The target was an ASCH domain-containing protein from Lactobacillaceae. Its site comprised mainly β-strands and adjoining loops, and presented a tryptophan among several lysines.

The target sequence, possibly one domain of the protein, was: MDIRLDDELFEKISAGTKTVEVFLNDDQMKHFGVGDTLAIHRASNEDDYILTSAWSIKKCRSIAEVYQKFSEKAVGLSSKELARLYPAEKVKRHGLLAIKIKLLKPNYE

The starting binder was a 113-residue nanobody: QVQLVESGGGLVQPGRSLRLSCAASGYDISNDDVAWYRQAPGKQRELVASIDDDGDTNYADSVKGRFTISRDNGKNTVYLQMNSLKPEDTAVYYCNVINPDYWGQGTQVTVSS

Predicted starting complex, target first:
């Protein structure tokens, strides 16, 4: 699954500080599961991407429930910023997925 | 020195069970997220199971109902109980501390008649 993130959020994933991605639990996500790959592209240069593994998926009924489970640092967005991405009516209708991600790197040991 | 050492792999017949262990030394894993990955020849490394610091578990669809991840923080060890093994489960199994991204060297599991 391929997604695009603004450069600031992309850098947070690359640095390892943003470890949680949040989606509406809508039809786009119905086939996404634990173990699936999330390819994250930098919005300013789509050739610059990070491969990640989804190792935990938690259903959340609200934005408040996301921040009961995960810090703003781990999500990379404040509660207000996340609320701007996902309108309250869609969150009520679909709910949210909070996905813990891990960067896929070769083991260079 | 941080080391993760996997053990318990081997050759088994289909339908049998194995229990993998991942023993950590030089690092206390009790507050960390730990995962098992596997890699078959010619395939990409794939997540099998994870356990977070709160004890929540997650499984790939291919292993749900057959595999169980657990931890014993008193022994600084994470386990993978693998039941009803199939030839498709043949792979090298790796233990991973997710952050700060430590890997073991892997243990071979071969499921064959």
């Amino acid at each position: 699954m391929d997604i695009r993130l603004d450069d600031e959020l992309f850098e947070k994933i690359s640095a390892g500080t943003k470890t949680v991605e949040v989606f509406l639990n809508d039809d786009q996500m119905k086939h996404f599961g634990v173990g699936d790959t999330l390819a994250i592209h930098r919005a300013s240069n789509e050739d610059d991407y990070i491969l990640t593994s989804a190792w935990s998926i938690k259903k959340c009924r609200s934005i408040a429930e996301v921040y009961q489970k995960f810090s703003e640092k781990a999500v990379g967005l404040s509660s207000k910023e996340l609320a701007r991405l996902y309108p309250a009516e869609k969150v009520k209708r679909h709910g949210l997925l909070a996905i813990k991600i891990k960067l896929l790197k070769p083991n260079y040991e | 020195q941080v080391q993760l050492v996997e053990s318990g792999g081997g050759l088994v017949q289909p339908g049998r069970s194995l229990r993998l262990s991942c023993a950590a030394s030089g690092y206390d894993i009790s507050n960390d997220d730990v995962a098992w990955y596997r890699q078959a020849p010619g395939k990409q490394r794939e997540l099998v199971a994870s356990i977070d610091d709160d004890g929540d578990t997650n499984y790939a669809d291919s292993v749900k109902g057959r595999f169980t991840i657990s931890r014993d923080n008193g022994k600084n060890t994470v386990y993978l109980q693998m039941n009803s093994l199939k030839p498709e489960d043949t792979a090298v199994y790796y233990c991973n501390v997710i952050n700060p991204d430590y890997w073991g060297q892997g243990t071979q599991v071969t499921v064959s008649s």

All structures were computed, and all binding outcomes were inferred from them rather than measured. Numbering is sequential along each chain and follows no antibody scheme.

Initially, binder Asp33, Leu47, Ser50, Asp52 and Ile98 surrounded target Trp55. Binder Asp52 formed salt bridges with target Lys58 and Lys100, Asp56 with target Lys58, and Asp101 with target Lys102. Each variant was compared with the parent sequence, meaning the best design up to that point.

With D33N/N58G/N96Q, the binder was predicted to hold the target far less firmly. The substitutions neutralized Asp33 beside target Trp55, removed the Asn58 side chain that hydrogen-bonded to target Ser56, and lengthened Asn96 near target Lys102. No reliable complex emerged, and their effects could not be separated.

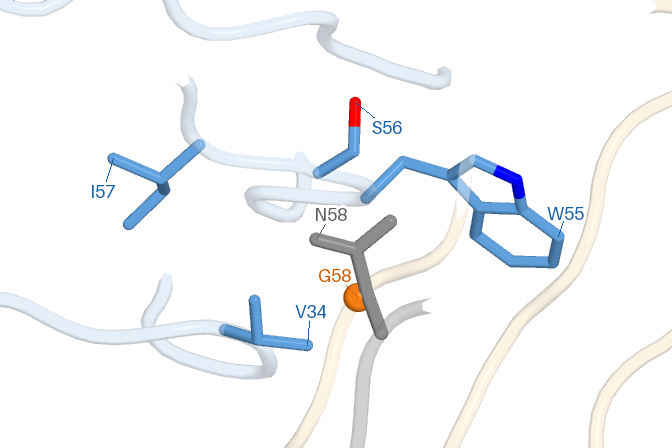
N58G is shown with target Val34, Trp55 and Ser56, with the old side chain gray, the new orange and the target residues blue. In every panel, a dashed line is a polar contact in that particular model; only those that persist from model to model count as bonds in the text.

In silico, the D33P/N58F variant's affinity declined sharply. Proline removed a charge and constrained the CDR1 backbone beside target Trp55, while phenylalanine could not reproduce the side-chain hydrogen bond to target Ser56. The binder could not be placed confidently, leaving the cause unresolved.

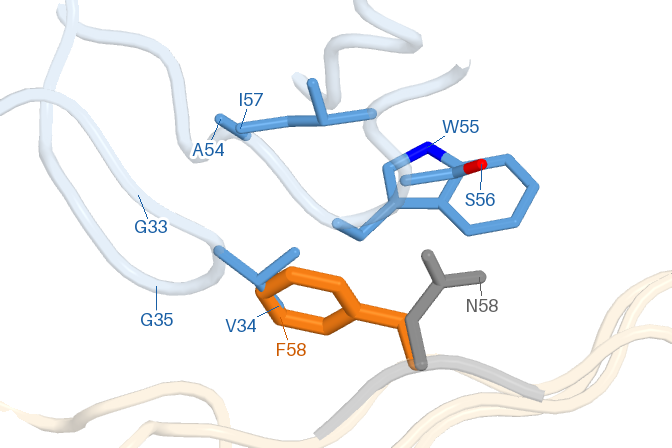
N58F is overlaid on the parent pose near target Val34, Trp55 and Ser56.

The S50W/Y59F variant looked, in the model, like a large step backward, with no dependable pose. Binder Ser50 had lain against target Trp55 and hydrogen-bonded to its backbone, whereas Tyr59 only grazed target Val34. A bulky indole at position 50 may have lacked room.

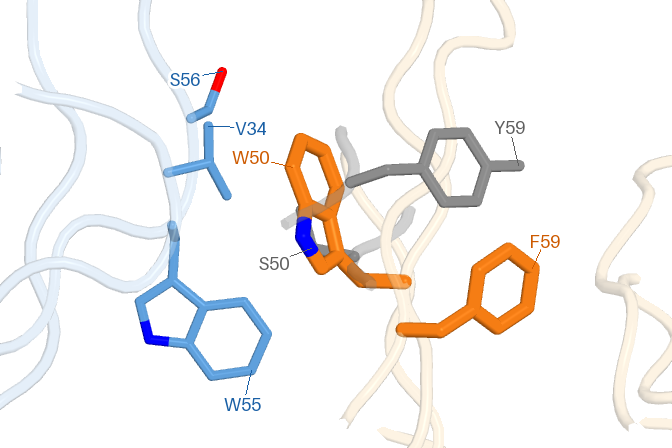
S50W/Y59F is shown beside target Val34, Trp55 and Ser56.

The I98Y/N99E variant was expected to bind more tightly and became the parent sequence. In CDR3, Ile98 had touched target Trp55 and Lys102. Tyrosine also reached target Lys100 and Ile101, hydrogen-bonded to the Ile101 backbone, and bonded through its own backbone to Lys102. Elsewhere, binder Ala35 met target Trp55, while Asp52 lost its bridge to target Lys100. Since position 99 made no persistent contact before or after, the likelier contributor was tyrosine, whose ring suits tryptophan and the aliphatic stems of lysines, although it was not tested alone.

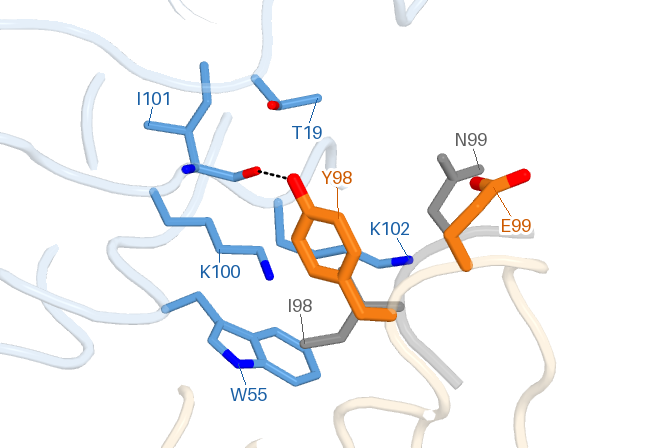
I98Y/N99E is shown with target Trp55, Lys100, Ile101 and Lys102.

For V34M/Y98V, the computed effect on binding was strongly unfavorable, and no credible complex formed. Valine was probably too short to replace tyrosine along target Lys100 to Lys102, though enlarging binder Val34, at the margin of target Trp55, may also have mattered.

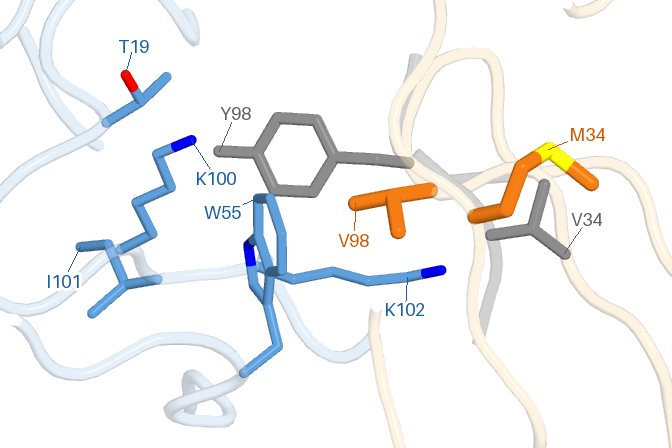
V34M/Y98V is shown near target Trp55 and Lys100 to Lys102.

The prediction for D33G/A35L/N96K was that binding weakened greatly, with the pose uncertain. Glycine removed the salt bridge that Asp33 now made with target Lys100, leucine added bulk against target Trp55, and lysine brought a like charge near target Lys102. Any of these could have contributed.

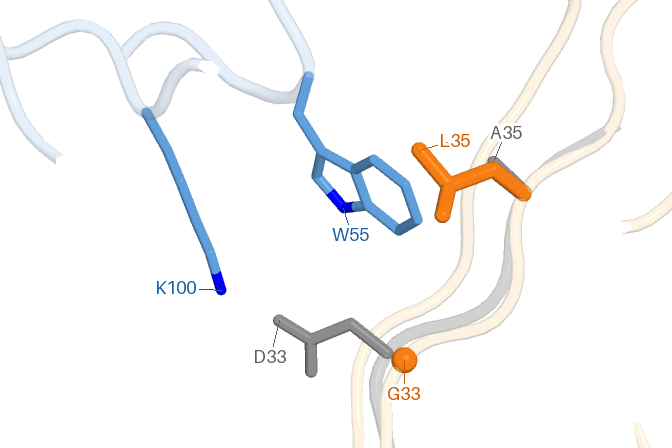
D33G/A35L is overlaid on the parent pose beside target Trp55 and Lys100.

With D52R/N58Y/Y98G, the modelled binder held the target much less firmly and found no convincing position. Arginine replaced an acid that hydrogen-bonded to target Trp55, plausibly repelling nearby lysines. Position 58 grew beside target Val34, and glycine eliminated the Tyr98 ring.

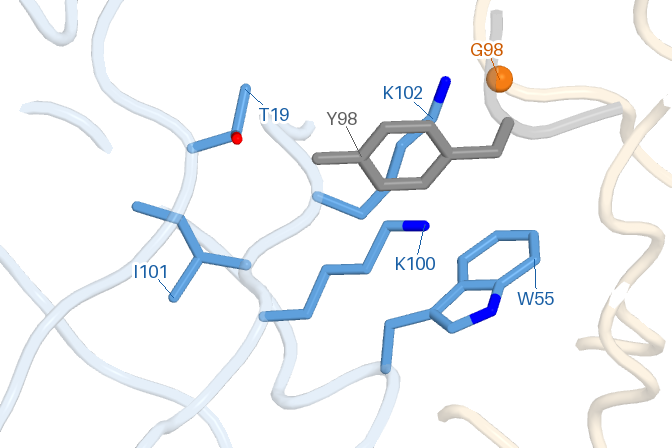
Y98G is overlaid on the parent pose near target Trp55 and Lys102.

The computed affinity of N58L/N96W fell steeply. Leu58 added target Ile57 to its neighbors, and Trp96 pressed against target Trp55 and Lys102, which asparagine had only brushed. However, binder Ala35 and Ser50 lost their packing against Trp55, suggesting that the added bulk disturbed the existing fit.

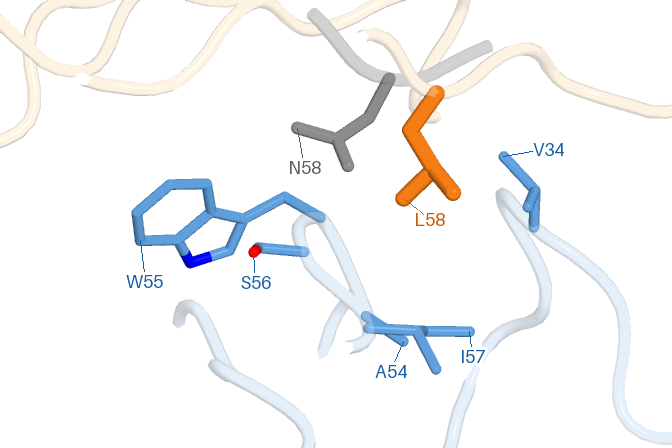
N58L is shown with target Val34, Ser56 and Ile57.

Y59W appeared in the model to be a step backward. Either ring only skimmed target Val34, but hydrogen bonds from binder Tyr37 to target Ser53 and from binder Asp52 to target Trp55 disappeared. The local contacts did not explain these losses.

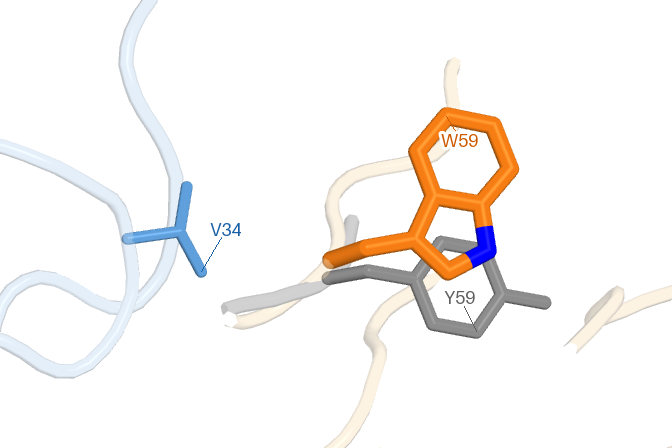
Y59W is shown beside target Val34.

S50Y/N58Y/Y98D was expected to bind far more weakly and gave no trustworthy pose. It put large rings into CDR2 beside target Trp55 and Ser56, and exchanged Tyr98 for a short acid. Charge complementary to the target lysines was apparently insufficient to offset these changes in shape.

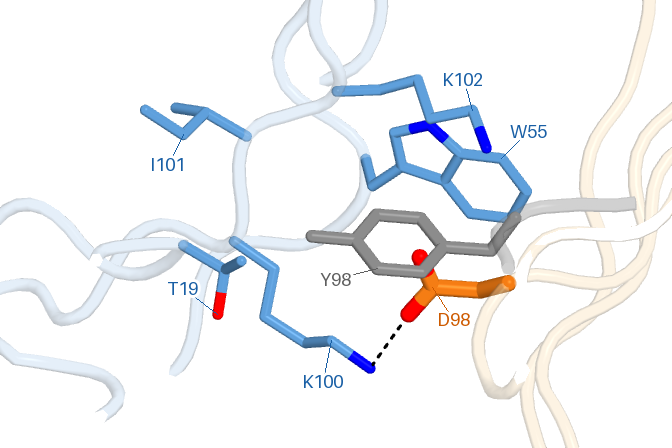
Y98D is shown with target Trp55, Lys100 and Lys102.

D56E was evaluated as favorable for predicted binding and was carried into the parent sequence. Both acids formed a salt bridge with target Lys58, and binder Arg45 lost contact with target Tyr108. The longer glutamate may have reached the lysine more comfortably, but the contacts alone did not explain the gain.

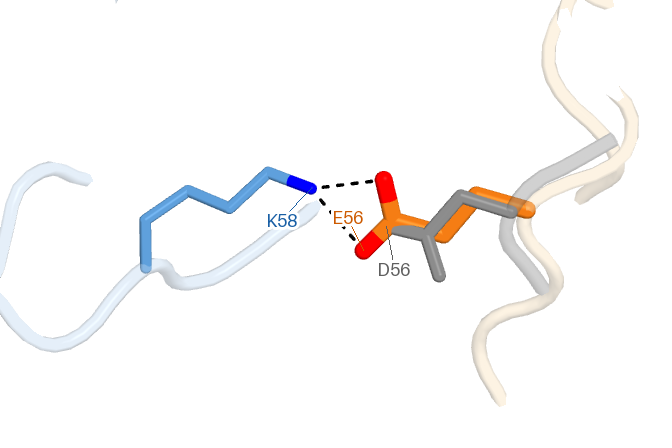
D56E is shown beside target Lys58.

Modelling suggested that D33R/Y98G greatly weakened binding, leaving no well-defined complex. Arginine reversed the charge facing target Lys100, while glycine stripped away the ring lying against target Trp55 and Lys102. Both electrostatics and packing probably suffered.

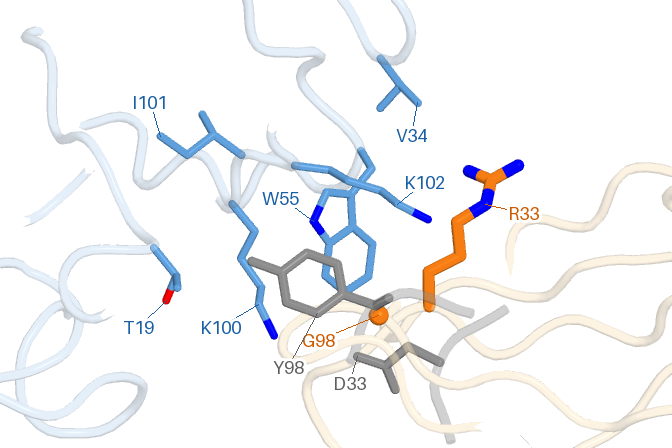
D33R/Y98G is shown near target Trp55, Lys100 and Lys102.

With S50N, the binder was predicted to grip far less firmly. Asparagine preserved serine's packing and its hydrogen bond to the target Trp55 backbone, but binder Asp52 lost its bond to that residue. These modest changes hardly explained so large a decline, although the position may tolerate only a small side chain.

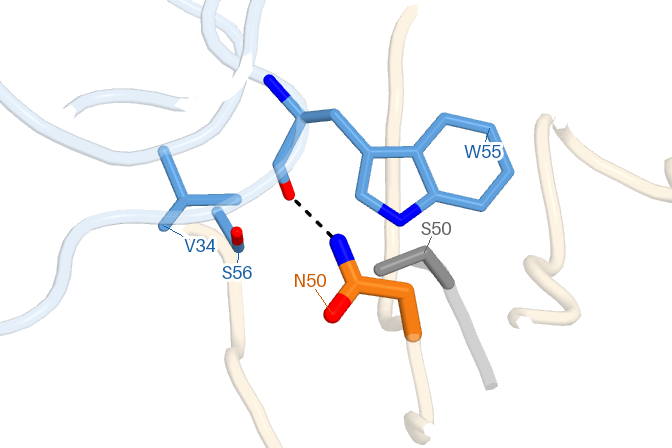
S50N is shown with target Val34, Trp55 and Ser56.

In silico, the affinity of D52E/N58F/Y59W improved, and all three substitutions entered the parent sequence. Glu52 traded a hydrogen bond to target Trp55 for a salt bridge with target Lys58. Phe58 retained contact with target Val34 and Ser56 and extended to Lys58, while Trp59 remained peripheral. Binder Tyr37 and Asn96 also closed against target Trp55. Engaging both the charge and the stem of Lys58 plausibly helped, but no substitution could be credited individually, and Y59W alone had been unfavorable.

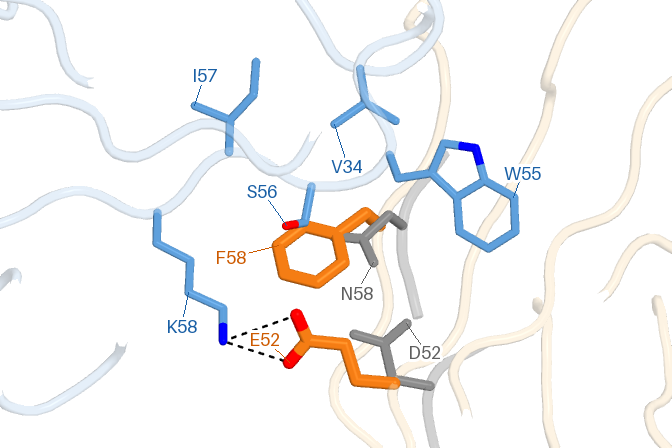
D52E/N58F is shown with target Val34, Trp55, Ser56 and Lys58.

A35M/Y98L/D101W looked like a major setback in the prediction. Met35 reached beyond target Trp55 to Lys102, but Leu98 lacked tyrosine's hydrogen bonds and touched only target Thr19 and Trp55. Binder Trp101 gave up the salt bridge with target Lys102 to lie against Leu103, Lys105 and Pro106. The new packing seemingly could not replace the lost polar interactions.

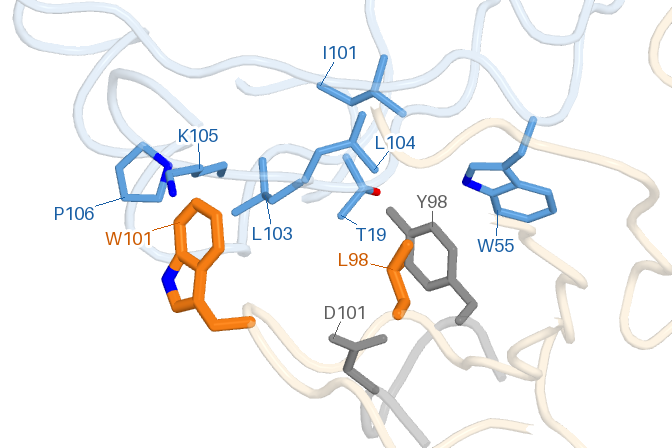
Y98L/D101W is shown near target Thr19, Trp55, Leu103, Lys105 and Pro106.

E52F/E56L/Y98W was expected to bind much more weakly than the parent sequence. The hydrophobic replacements in CDR2 abolished the salt bridges to target Lys58. Trp98 kept tyrosine's packing partners but lost the hydrogen bond to the target Ile101 backbone. The binder also shifted, losing the Leu47 packing and Ser50 hydrogen bond at target Trp55, perhaps because those polar anchors had held it in register.

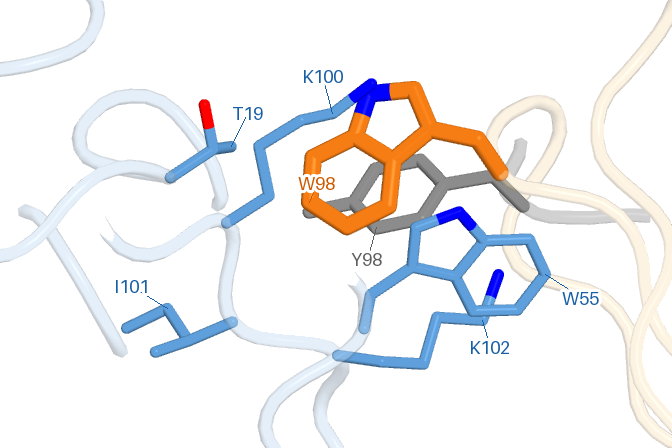
Y98W is shown with target Thr19, Trp55 and Lys100 to Lys102.

The best design overall carried D52E/D56E/N58F/Y59W/I98Y/N99E. It was predicted to bind far better than the starting nanobody, through a confidently modelled interface.

Its sequence was: QVQLVESGGGLVQPGRSLRLSCAASGYDISNDDVAWYRQAPGKQRELVASIEDDGETFWADSVKGRFTISRDNGKNTVYLQMNSLKPEDTAVYYCNVYEPDYWGQGTQVTVSS

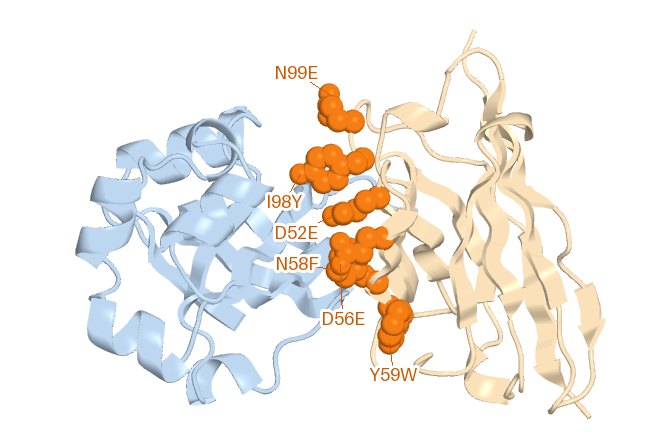
The final complex is shown with the target pale blue, the binder pale orange and the substituted side chains as orange spheres.

Taken together, the predictions favored a binder that enclosed target Trp55 and met the surrounding lysines with acids. The enclosure used small residues at binder positions 35 and 50, supported by Asn96 and framework Tyr37 and Leu47. Binder Asp33 paired with target Lys100, Glu52 and Glu56 with target Lys58, and Asp101 with target Lys102. Binder Phe58 covered target Val34, Ser56 and Lys58, while Tyr98 combined aromatic packing with hydrogen bonds to the target strand. The predictions disfavored enlarging Ser50 and, on the evidence of combined substitutions only, adding bulk at 35 or 96, replacing Tyr98, or exchanging the interface acids for neutral or basic residues.